User: The target is the endospore appendages core domain-containing protein from Alkalibacillus, and the binder is a 94-residue minibinder.
Target sequence: MSSSCSKRGNFNLEPFIIESSFCGNWSYPCTEAETRRLLWENGNESGTPSSNNSVEQVGGTITVNYISGCANSLIVIVTDSDEQEHTFEISAPVGPSVTNQTGNAVSKTFASVERVEIVCQDESLSGSCYGKYCIDVNYLRVWDSFD
Starting binder sequence: SEMWASPIVRFPDKDGNRRIIDILAVQFEENGKTRYHIVAKVDGKIFFESASSLTKEEYEEALKELAELADKVMEKYGIPDFNYGEIIKKFFSQ

Predicted complex (target, then binder):
């Protein structure tokens, strides 16, 4: 039998979601093909799952947009909390880069996201690939009933 | 060209009101040297802004100050120990 009283009266101790979004642009020199480039790495370490103040990811969506560049395709590598790697490919967009800012975007959702990297496989003597990314991760929290 | 990154955190406060912390960091070239600028807002109001053109060392110091302030902002709204400051520092350290 739990107390219904709290600092805010009968406030419910239901869990809630903290939403986070990490967006930016990226570039990749085609002279460095086959080298992994880090876009994002999880900086929030989970506490003990049974503790009062644990922080755990409850899902993550990775969106990468390849806008223009010298490579025919871009590989995105997503590493989860079990250190398993997942990859997906984004084809180069068709059309002039100056007047078409749409690019080709791929979104994938994972149970957890520890690290996101990109790789261009098509080496070239010059030029770079450009685009944008967003990494949307959610964390589960519970209100502190004693504050 | 400029490099930019914009972490955003959305969360309810203890009264159920949605709060948004938005940080924008920009890296740019000025006379052949890499420079930085950071602005952070809570619900659209600036709580931290660096000088407009930081060196790398000044940027690292600003990130430390910002990280501490971001954690205090989250704690003020009822979410202690989320460790947002470490997320910010790690994200901007590449």
């Amino acid at each position: 039998m739990s107390s219904s009283c709290s600092k805010r009266g009968n406030f419910n101790l239901e869990p809630f979601i903290i939403e986070s979004s990490f967006c930016g642009n990226w570039s990749y020199p085609c002279t460095e093909a086959e080298t992994r480039r880090l876009l994002w790495e999880n900086g929030n370490e989970s506490g003990t799952p049974s503790s009062n103040n644990s922080v755990e990811q409850v899902g993550g969506t990775i969106t990468v947009n390849y806008i223009s560049g010298c490579a025919n395709s871009l590989i995105v590598i997503v590493t989860d909390s079990d250190e398993q790697e997942h990859t997906f490919e984004i084809s180069a967009p068709v059309g002039p880069s100056v007047t078409n800012q749409t690019g080709n975007a791929v979104s994938k959702t994972f149970a957890s996201v520890e690290r996101v990297e990109i790789v261009c496989q098509d080496e070239s003597l010059s030029g770079s690939c450009y685009g944008k990314y967003c990494i949307d991760v959610n964390y589960l929290r519970v209100w502190d009933s004693f504050d | 060209s400029e490099m930019w990154a914009s972490p955003i955190v959305r969360f309810p406060d203890k009264d159920g009101n949605r709060r948004i912390i938005d940080i924008l960091a920009v890296q740019f070239e000025e006379n052949g040297k890499t420079r930085y600028h950071i602005v952070a807002k809570v619900d659209g109001k600036i709580f931290f802004e660096s000088a407009s053109s930081l060196t790398k060392e000044e940027y690292e110091e600003a990130l430390k100050e910002l990280a501490e302030l971001a954690d205090k902002v989250m704690e003020k709204y009822g979410i202690p120990d989320f460790n947002y400051g470490e997320i910010i520092k790690k994200f901007f350290s590449q």
The structures are modelled, and every effect comes from comparing a prediction model's scores for the interface; nothing here is measured. The first round makes two replacements in the binder: leucine in place of Asp81, in a loop, and tyrosine in place of Phe91, on helix 2. What happens?

Advisor: The pair underperforms in silico by a wide margin, so the starting design remains the working design. Phe91 packs against the target's Phe22, Trp40 and Tyr133, while Asp81 only grazes Asn53 and Arg141. The variant has no reliable modelled pose, so its new contacts can't be read. Tyrosine keeps the ring but adds a polar hydroxyl, which may suit that aromatic cluster less well. The round can't separate the two replacements.

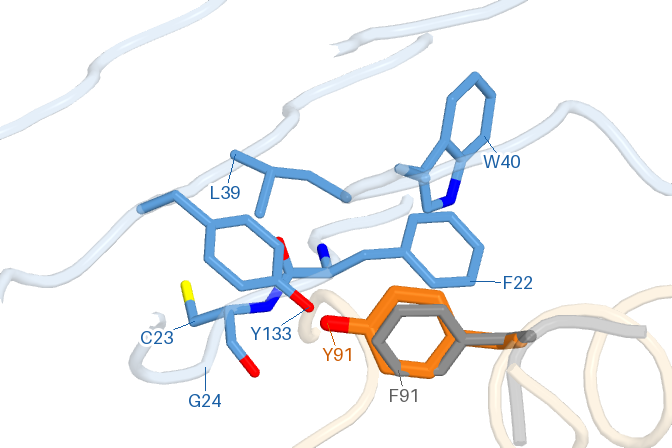
Tyrosine in place of the binder's Phe91, laid onto the earlier pose near the target's Phe22, Trp40 and Tyr133, with the old side chain gray, the new one orange and the target blue. Each close-up shows one of several predicted models, with close polar atoms joined by dashes; the description keeps to bonds found in a majority of the models.

User: Now tyrosine in place of Phe91 again, this time with isoleucine in place of Glu2, in the loop before strand 1. Does the new partner matter?

Advisor: Computed binding again goes down sharply, and the working design stays as it is. Glu2 hydrogen-bonds to the target's Asn25 through its own backbone, so its side chain isn't what makes that contact. The model can't place this variant with confidence either. Tyr91 has now failed to help beside two different partners, which adds to the suspicion about it without proving it.

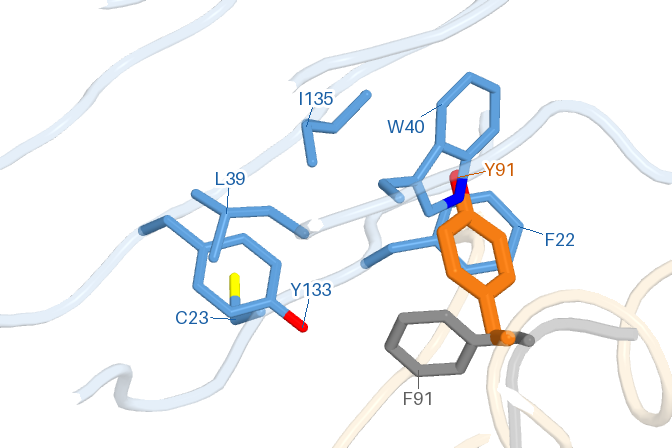
Tyrosine in place of the binder's Phe91, laid onto the earlier pose beside the target's Phe22, Trp40 and Tyr133.

User: What about two loop positions together, glutamate in place of Ile79 and tryptophan in place of Phe82?

Advisor: This pair falls far below the working design in predicted binding and is dropped. Ile79 rests on the target's Phe16. Phe82 packs on Ile18, Val55 and Tyr139, and its backbone hydrogen-bonds to Asn44. No trustworthy pose emerges for the variant. One likely problem is glutamate's charge, a poor match for nonpolar Phe16; whether tryptophan also hurts stays open.

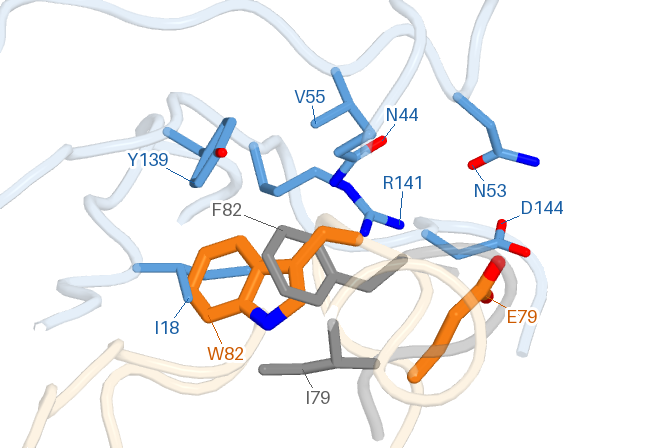
Glutamate in place of the binder's Ile79 and tryptophan in place of Phe82, laid onto the earlier pose near the target's Ile18, Val55, Tyr139 and Arg141.

User: The next round puts methionine in place of Glu2 and glutamate in place of Lys90, on helix 2. How does the charge swap fare?

Advisor: The pair underperforms in silico by a large margin, and neither replacement is kept. Lys90 forms a salt bridge with the target's Glu41, packs on Glu41 and Gly43, and uses its side chain to hydrogen-bond to the backbone of Asn42. The variant's own contacts are too uncertain to read. Still, glutamate would put a negative charge where the target already has one, so repulsion is a reasonable inference.

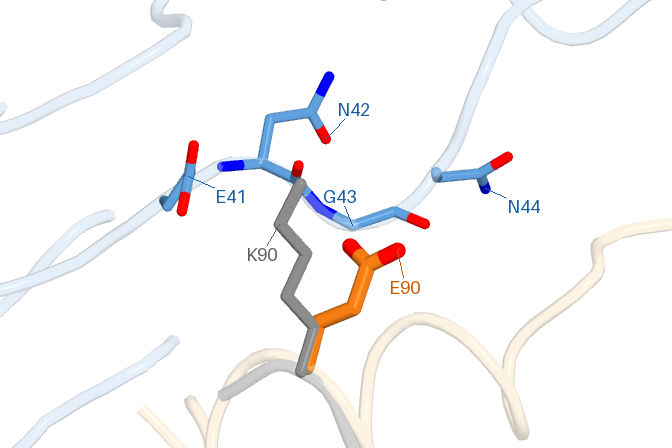
Glutamate in place of the binder's Lys90, laid onto the earlier pose near the target's Glu41, Asn42 and Gly43.

User: Try smaller side chains: alanine in place of Val9, on strand 1, and glycine in place of Ile87, on helix 2.

Advisor: Computed binding drops steeply, and the working design is unchanged. Val9 makes only slight contact with the target's Ile18, Glu19 and Ser20, whereas Ile87 packs on Phe22, Gly43 and Asn44. The model is unsure where this variant sits. Glycine has no side chain to cover Phe22, which may be part of the loss, though alanine arrives in the same round.

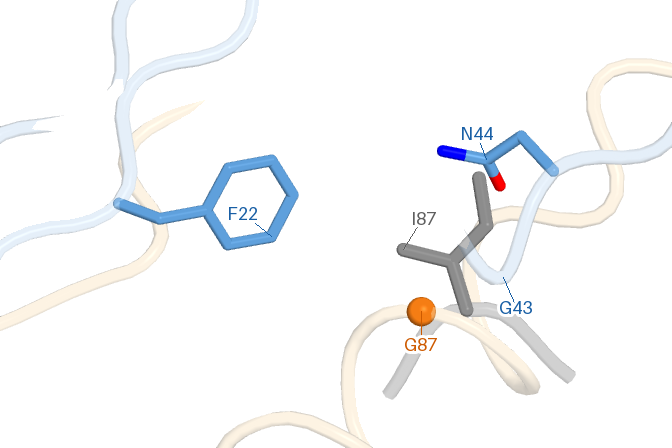
Glycine in place of the binder's Ile87, near the target's Phe22, Gly43 and Asn44.

User: Staying on strand 1, what do asparagine in place of Val9 and isoleucine in place of Asp13 do?

Advisor: They leave the design far behind the working one in silico, so both are set aside. Val9 has only its light touch on Ile18, Glu19 and Ser20, and Asp13 has no lasting contact with the target at all. With no dependable pose for the variant, the contacts don't explain so large a drop.

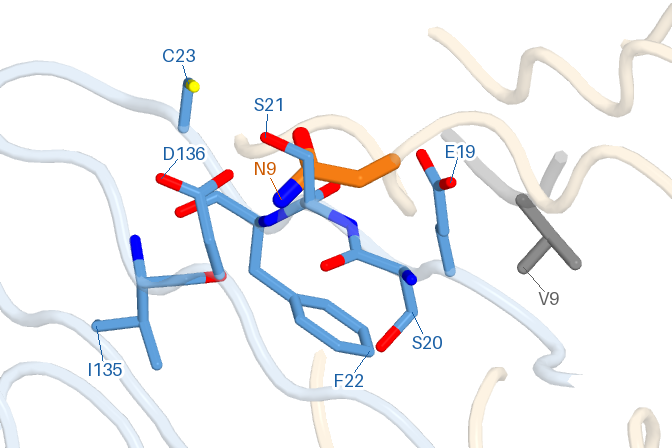
Asparagine in place of the binder's Val9, laid onto the earlier pose near the target's Glu19, Ser20 and Ser21.

User: Here are two replacements near the end of the chain: methionine in place of Tyr84, on helix 2, and asparagine in place of Gln94, in the terminal loop. Which way does this go?

Advisor: The pair outperforms the working design in silico, and both replacements are carried forward. Tyr84 has no lasting target contact, and neither does Met84. Gln94 skims the target's Leu38, and Asn94 loses even that. The listed contacts therefore give no reason for the gain, nor do they show which replacement brings it.

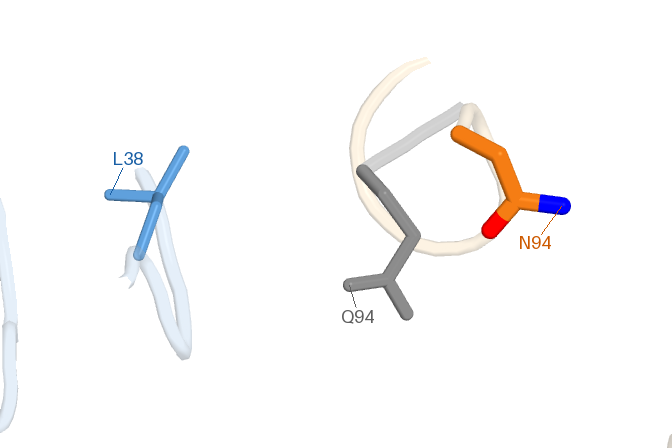
Asparagine in place of the binder's Gln94, near the target's Leu38.

User: With Met84 and Asn94 in the working design, consider isoleucine in place of Ser6, on strand 1, and histidine in place of Asp81.

Advisor: Predicted binding goes down by a large amount, and the working design keeps Ser6 and Asp81. Ser6 pairs backbone to backbone with the target's Cys23, and Asp81 hydrogen-bonds to Arg141 through its backbone. Neither contact directly needs the side chain being replaced, and the variant's pose is unreliable, so the cause stays unclear.

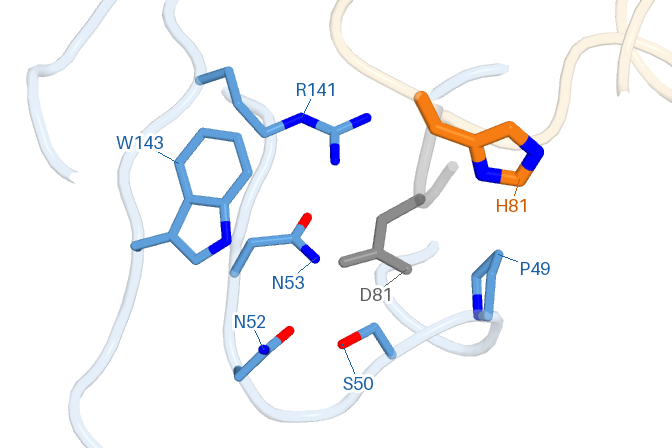
Histidine in place of the binder's Asp81, laid onto the earlier pose near the target's Asn52, Asn53 and Arg141.

User: Back to the two phenylalanines: tyrosine in place of Phe82 and glutamate in place of Phe91. What is the result?

Advisor: The pair underperforms in silico, again by a wide margin, and both phenylalanines stay. In the working design Phe82 packs on the target's Ile18, Asn44, Val55 and Arg141, and Phe91 on Phe22, Trp40 and Tyr133. The model finds no firm placement for the variant. A charged glutamate is probably a poor fit among three aromatic residues, but the share owed to Tyr82 is unknown.

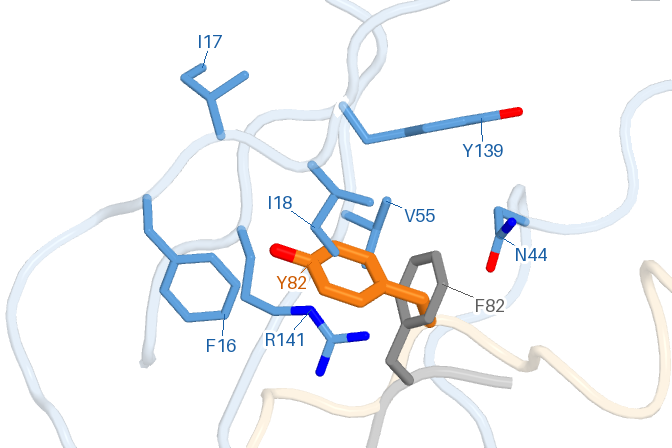
Tyrosine in place of the binder's Phe82, laid onto the earlier pose near the target's Ile18, Asn44, Val55 and Arg141.

User: This round makes two neighbors on strand 1 polar: threonine in place of Ile8 and threonine in place of Val9.

Advisor: Computed binding goes up, and both threonines join the working design. Thr8 keeps the backbone pairing that Ile8 has with the target's Ser21. Thr9 hydrogen-bonds to Ser20, where Val9 only brushes past. That new polar contact may contribute, since valine's side chain can't hydrogen-bond. Lys90 also gains packing on Glu41 and a bond to the backbone of Asn42, so the credit can't be assigned to one threonine.

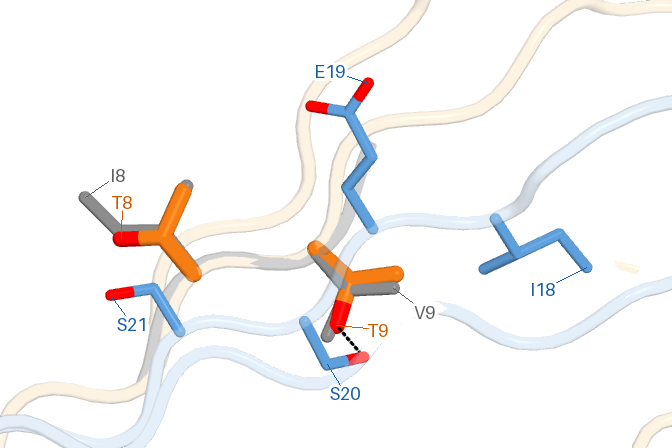
Threonine in place of the binder's Ile8 and Val9, near the target's Glu19, Ser20 and Ser21.

User: Now that Thr8 and Thr9 are in, helix 2 gets tyrosine in place of Glu86 and aspartate in place of Lys90. Better or worse?

Advisor: Much worse in silico; the working design holds. Tyr86 does gain packing on the target's Gly43, which Glu86 merely grazes. Lys90, however, packs on Glu41, Asn42 and Gly43 and bonds to Asn42's backbone, while Asp90 keeps only faint contact with those residues. As with glutamate at this position, the likely trouble is a negative charge facing Glu41, though Tyr86 is not cleared.

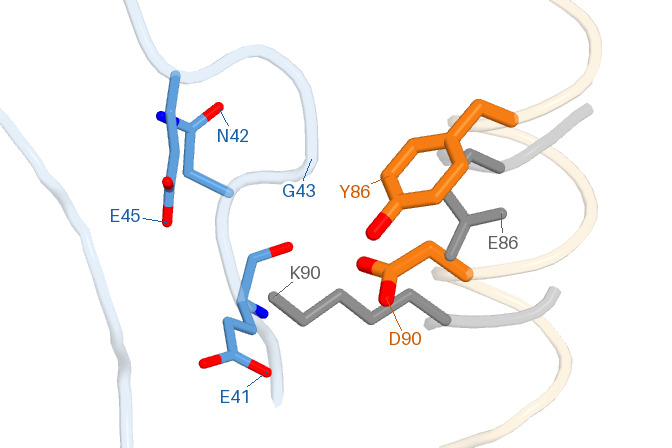
Tyrosine in place of the binder's Glu86 and aspartate in place of Lys90, near the target's Glu41, Asn42 and Gly43.

User: What if isoleucine in place of Glu2 comes back, now with arginine in place of Ser6?

Advisor: Computed binding falls heavily, and neither replacement is adopted. Glu2 bonds to the target's Asn25 and Ser6 pairs with Cys23, both through the binder's backbone. The prediction for the variant is too unsure to show whether either contact survives, so nothing here identifies the cause.

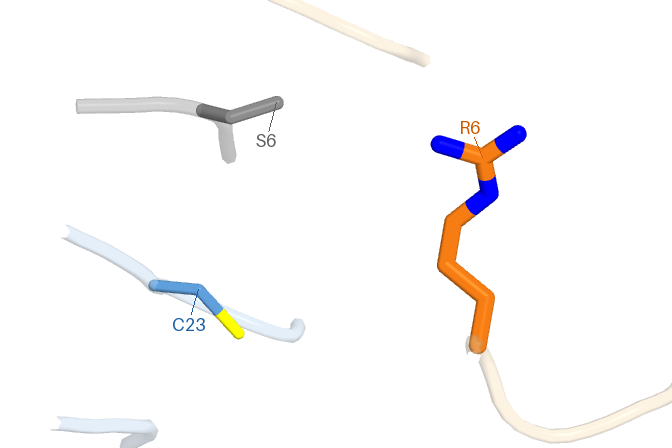
Arginine in place of the binder's Ser6, laid onto the earlier pose near the target's Cys23.

User: The following round has lysine in place of Glu2 and tyrosine in place of Phe11, on strand 1. Where does that lead?

Advisor: To a design that underperforms by a large margin in silico, so the working design stands. Phe11 packs on the target's Ile18, and Glu2 has its backbone bond to Asn25. The variant's contacts can't be trusted. Tyrosine's extra hydroxyl may sit poorly against nonpolar Ile18, but lysine could equally be responsible.

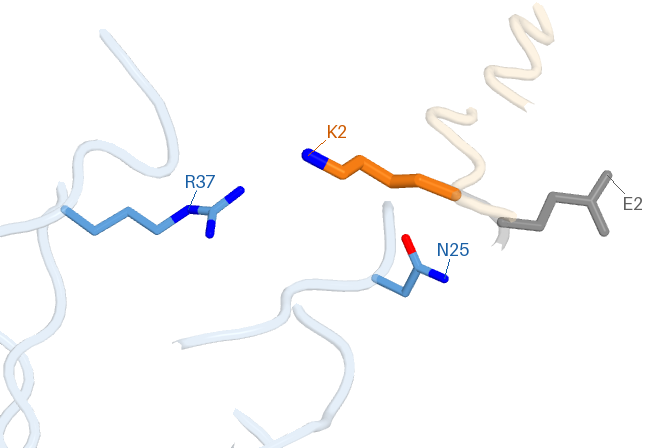
Lysine in place of the binder's Glu2, laid onto the earlier pose near the target's Asn25 and Arg37.

User: And if both phenylalanines become polar, with glutamine in place of Phe82 and threonine in place of Phe91?

Advisor: Predicted binding goes down sharply, and both are rejected. Phe82 covers the target's Ile18, Val55 and Tyr139, and Phe91 covers Phe22 and Trp40. No convincing pose is available for the variant. Losing two aromatic side chains from largely nonpolar surroundings is a plausible reason, without saying which loss costs more.

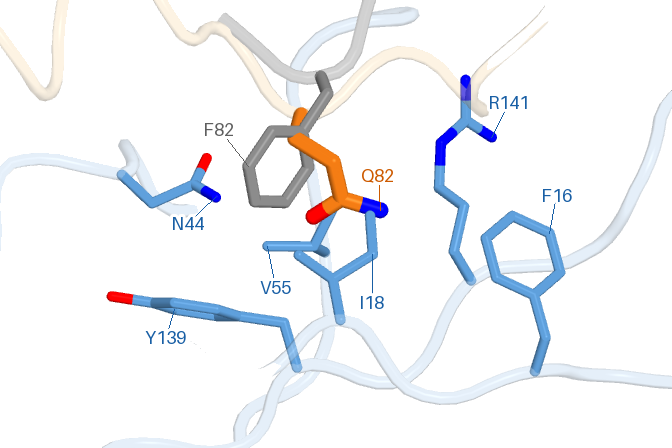
Glutamine in place of the binder's Phe82, laid onto the earlier pose near the target's Ile18, Val55 and Tyr139.

User: These replacements keep the charge: lysine in place of Arg10, on strand 1, and glutamate in place of Asp81. Is that gentler?

Advisor: No, the pair still lands far below the working design in silico and is not kept. Lys10 retains the backbone pairing with the target's Glu19. Asp81 hydrogen-bonds to Asn52, while Glu81 forms a salt bridge with Arg141 instead. Elsewhere, the binder's Met3 loses its packing on Trp26. These changes don't account for the size of the drop.

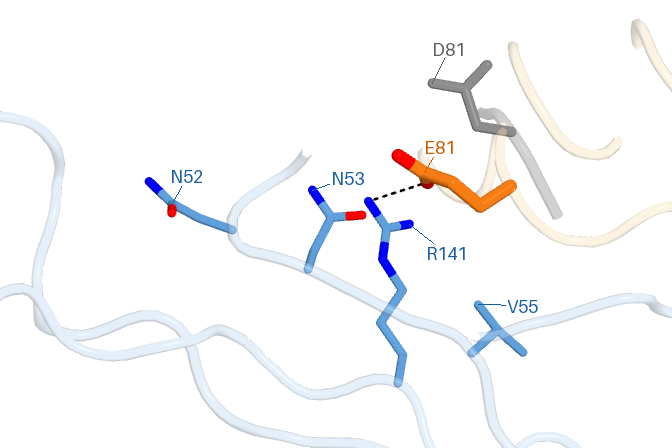
Glutamate in place of the binder's Asp81, near the target's Asn52, Asn53 and Arg141.

User: Next come lysine in place of Met3, on strand 1, and leucine in place of Phe82.

Advisor: Computed binding goes down by a wide margin, and the working design is retained. Met3 packs on the target's Asn25 and Trp26; Lys3 lies against Asp144. Phe82 packs on Ile18, Val55 and Tyr139; Leu82 has no lasting contact. The whole binder is also posed differently, so these losses may follow from the shift as much as from either side chain.

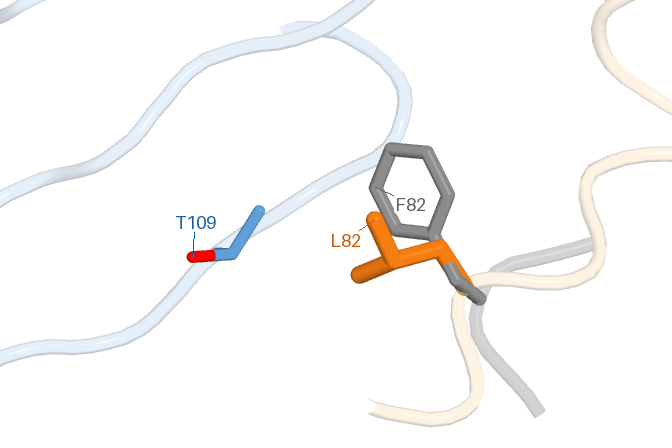
Leucine in place of the binder's Phe82, with the old binder laid onto the new pose, near the target's Thr109.

User: Consider isoleucine in place of Pro7, on strand 1, and threonine in place of Ile87, on helix 2. Both start out next to the target's Phe22, don't they?

Advisor: They do, and the pair outperforms the working design in silico, so Ile7 and Thr87 are carried forward. Both new side chains still pack on Phe22, though position 87 gives up Asn44. Ile79 gains Ile18 and Phe91 gains Tyr133, while Trp4 loses Lys132 and Lys90 loses packing on Asn42 and Gly43. Keeping Phe22 covered may be what matters most, but the mixed contacts leave that tentative.

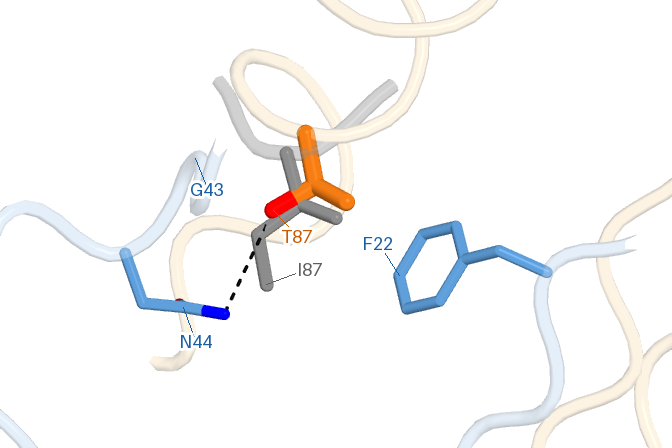
Threonine in place of the binder's Ile87, near the target's Phe22, Gly43 and Asn44.

User: With Ile7 and Thr87 in place, what do histidine in place of Arg18, on strand 2, and tryptophan in place of Asn83, in a loop, add?

Advisor: Computed binding stays about level, so the working design is left alone. Arg18 lightly touches the target's Ile17 and Glu19, and His18 has no steady contact. Asn83 grazes Gly43, Asn44 and Asn53, while Trp83 packs on Pro49. Pro80 gains Phe16 and Asp81 a backbone bond to Arg141, but Ile79 loses Ile18. The gains and losses may simply offset each other.

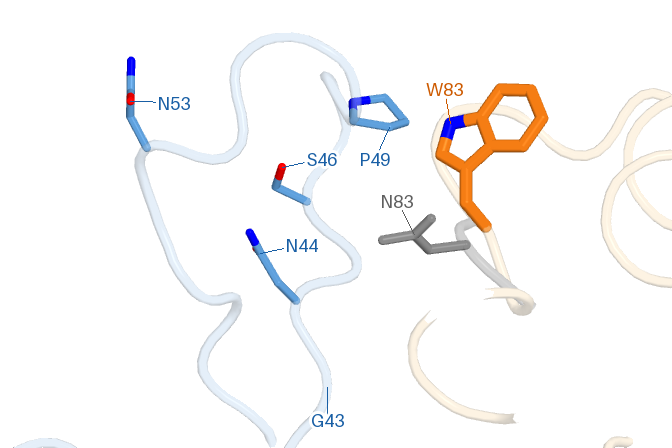
Tryptophan in place of the binder's Asn83, near the target's Gly43, Asn44, Pro49 and Asn53.

User: Which design comes out best overall?

Advisor: The working design with Ile7, Thr8, Thr9, Met84, Thr87 and Asn94, which far outperforms the starting design in silico.
Final binder sequence: SEMWASITTRFPDKDGNRRIIDILAVQFEENGKTRYHIVAKVDGKIFFESASSLTKEEYEEALKELAELADKVMEKYGIPDFNMGETIKKFFSN

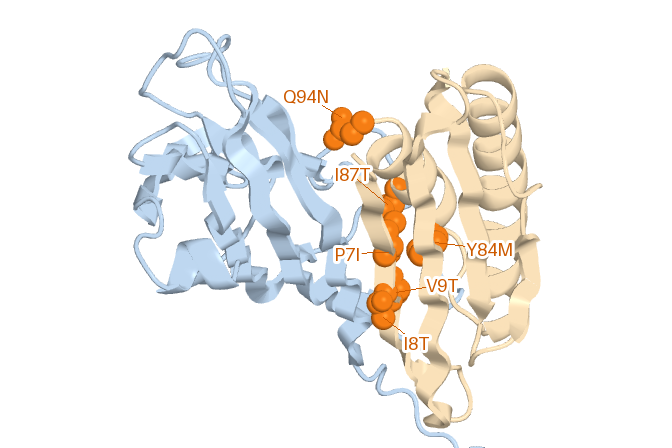
The whole final complex, with the target pale blue, the binder pale orange and the side chains that differ from the start shown as orange spheres.

User: So what does this target want from a binder?

Advisor: The predictions favor a strand that runs along the target's edge, plus nonpolar and aromatic side chains from the loop and helix 2. On strand 1, Trp4, Ser6, Thr8 and Arg10 pair by backbone with Asn25, Cys23, Ser21 and Glu19. Threonine suits positions 8 and 9 as a pair, with Thr9 reaching Ser20. Alanine or asparagine at 9 appears only in losing pairs.

Phe82 and Phe91 look like aromatic anchors. Tryptophan, tyrosine, glutamine and leucine at 82, and tyrosine, glutamate and threonine at 91, all sit in pairs that score far worse, so phenylalanine is the safe choice. Phe22 favors cover from Ile7 and Thr87; glycine at 87 is best avoided. Ile79 and Phe11 offer nonpolar contact to Phe16 and Ile18.

Position 90 favors a positive side chain facing Glu41, and both acidic replacements there fall in losing pairs. Glu2 and Asp81 are also best left alone, though their contacts don't say why. Because every round changes two residues, each of these lessons is a lead to test singly, not a settled rule.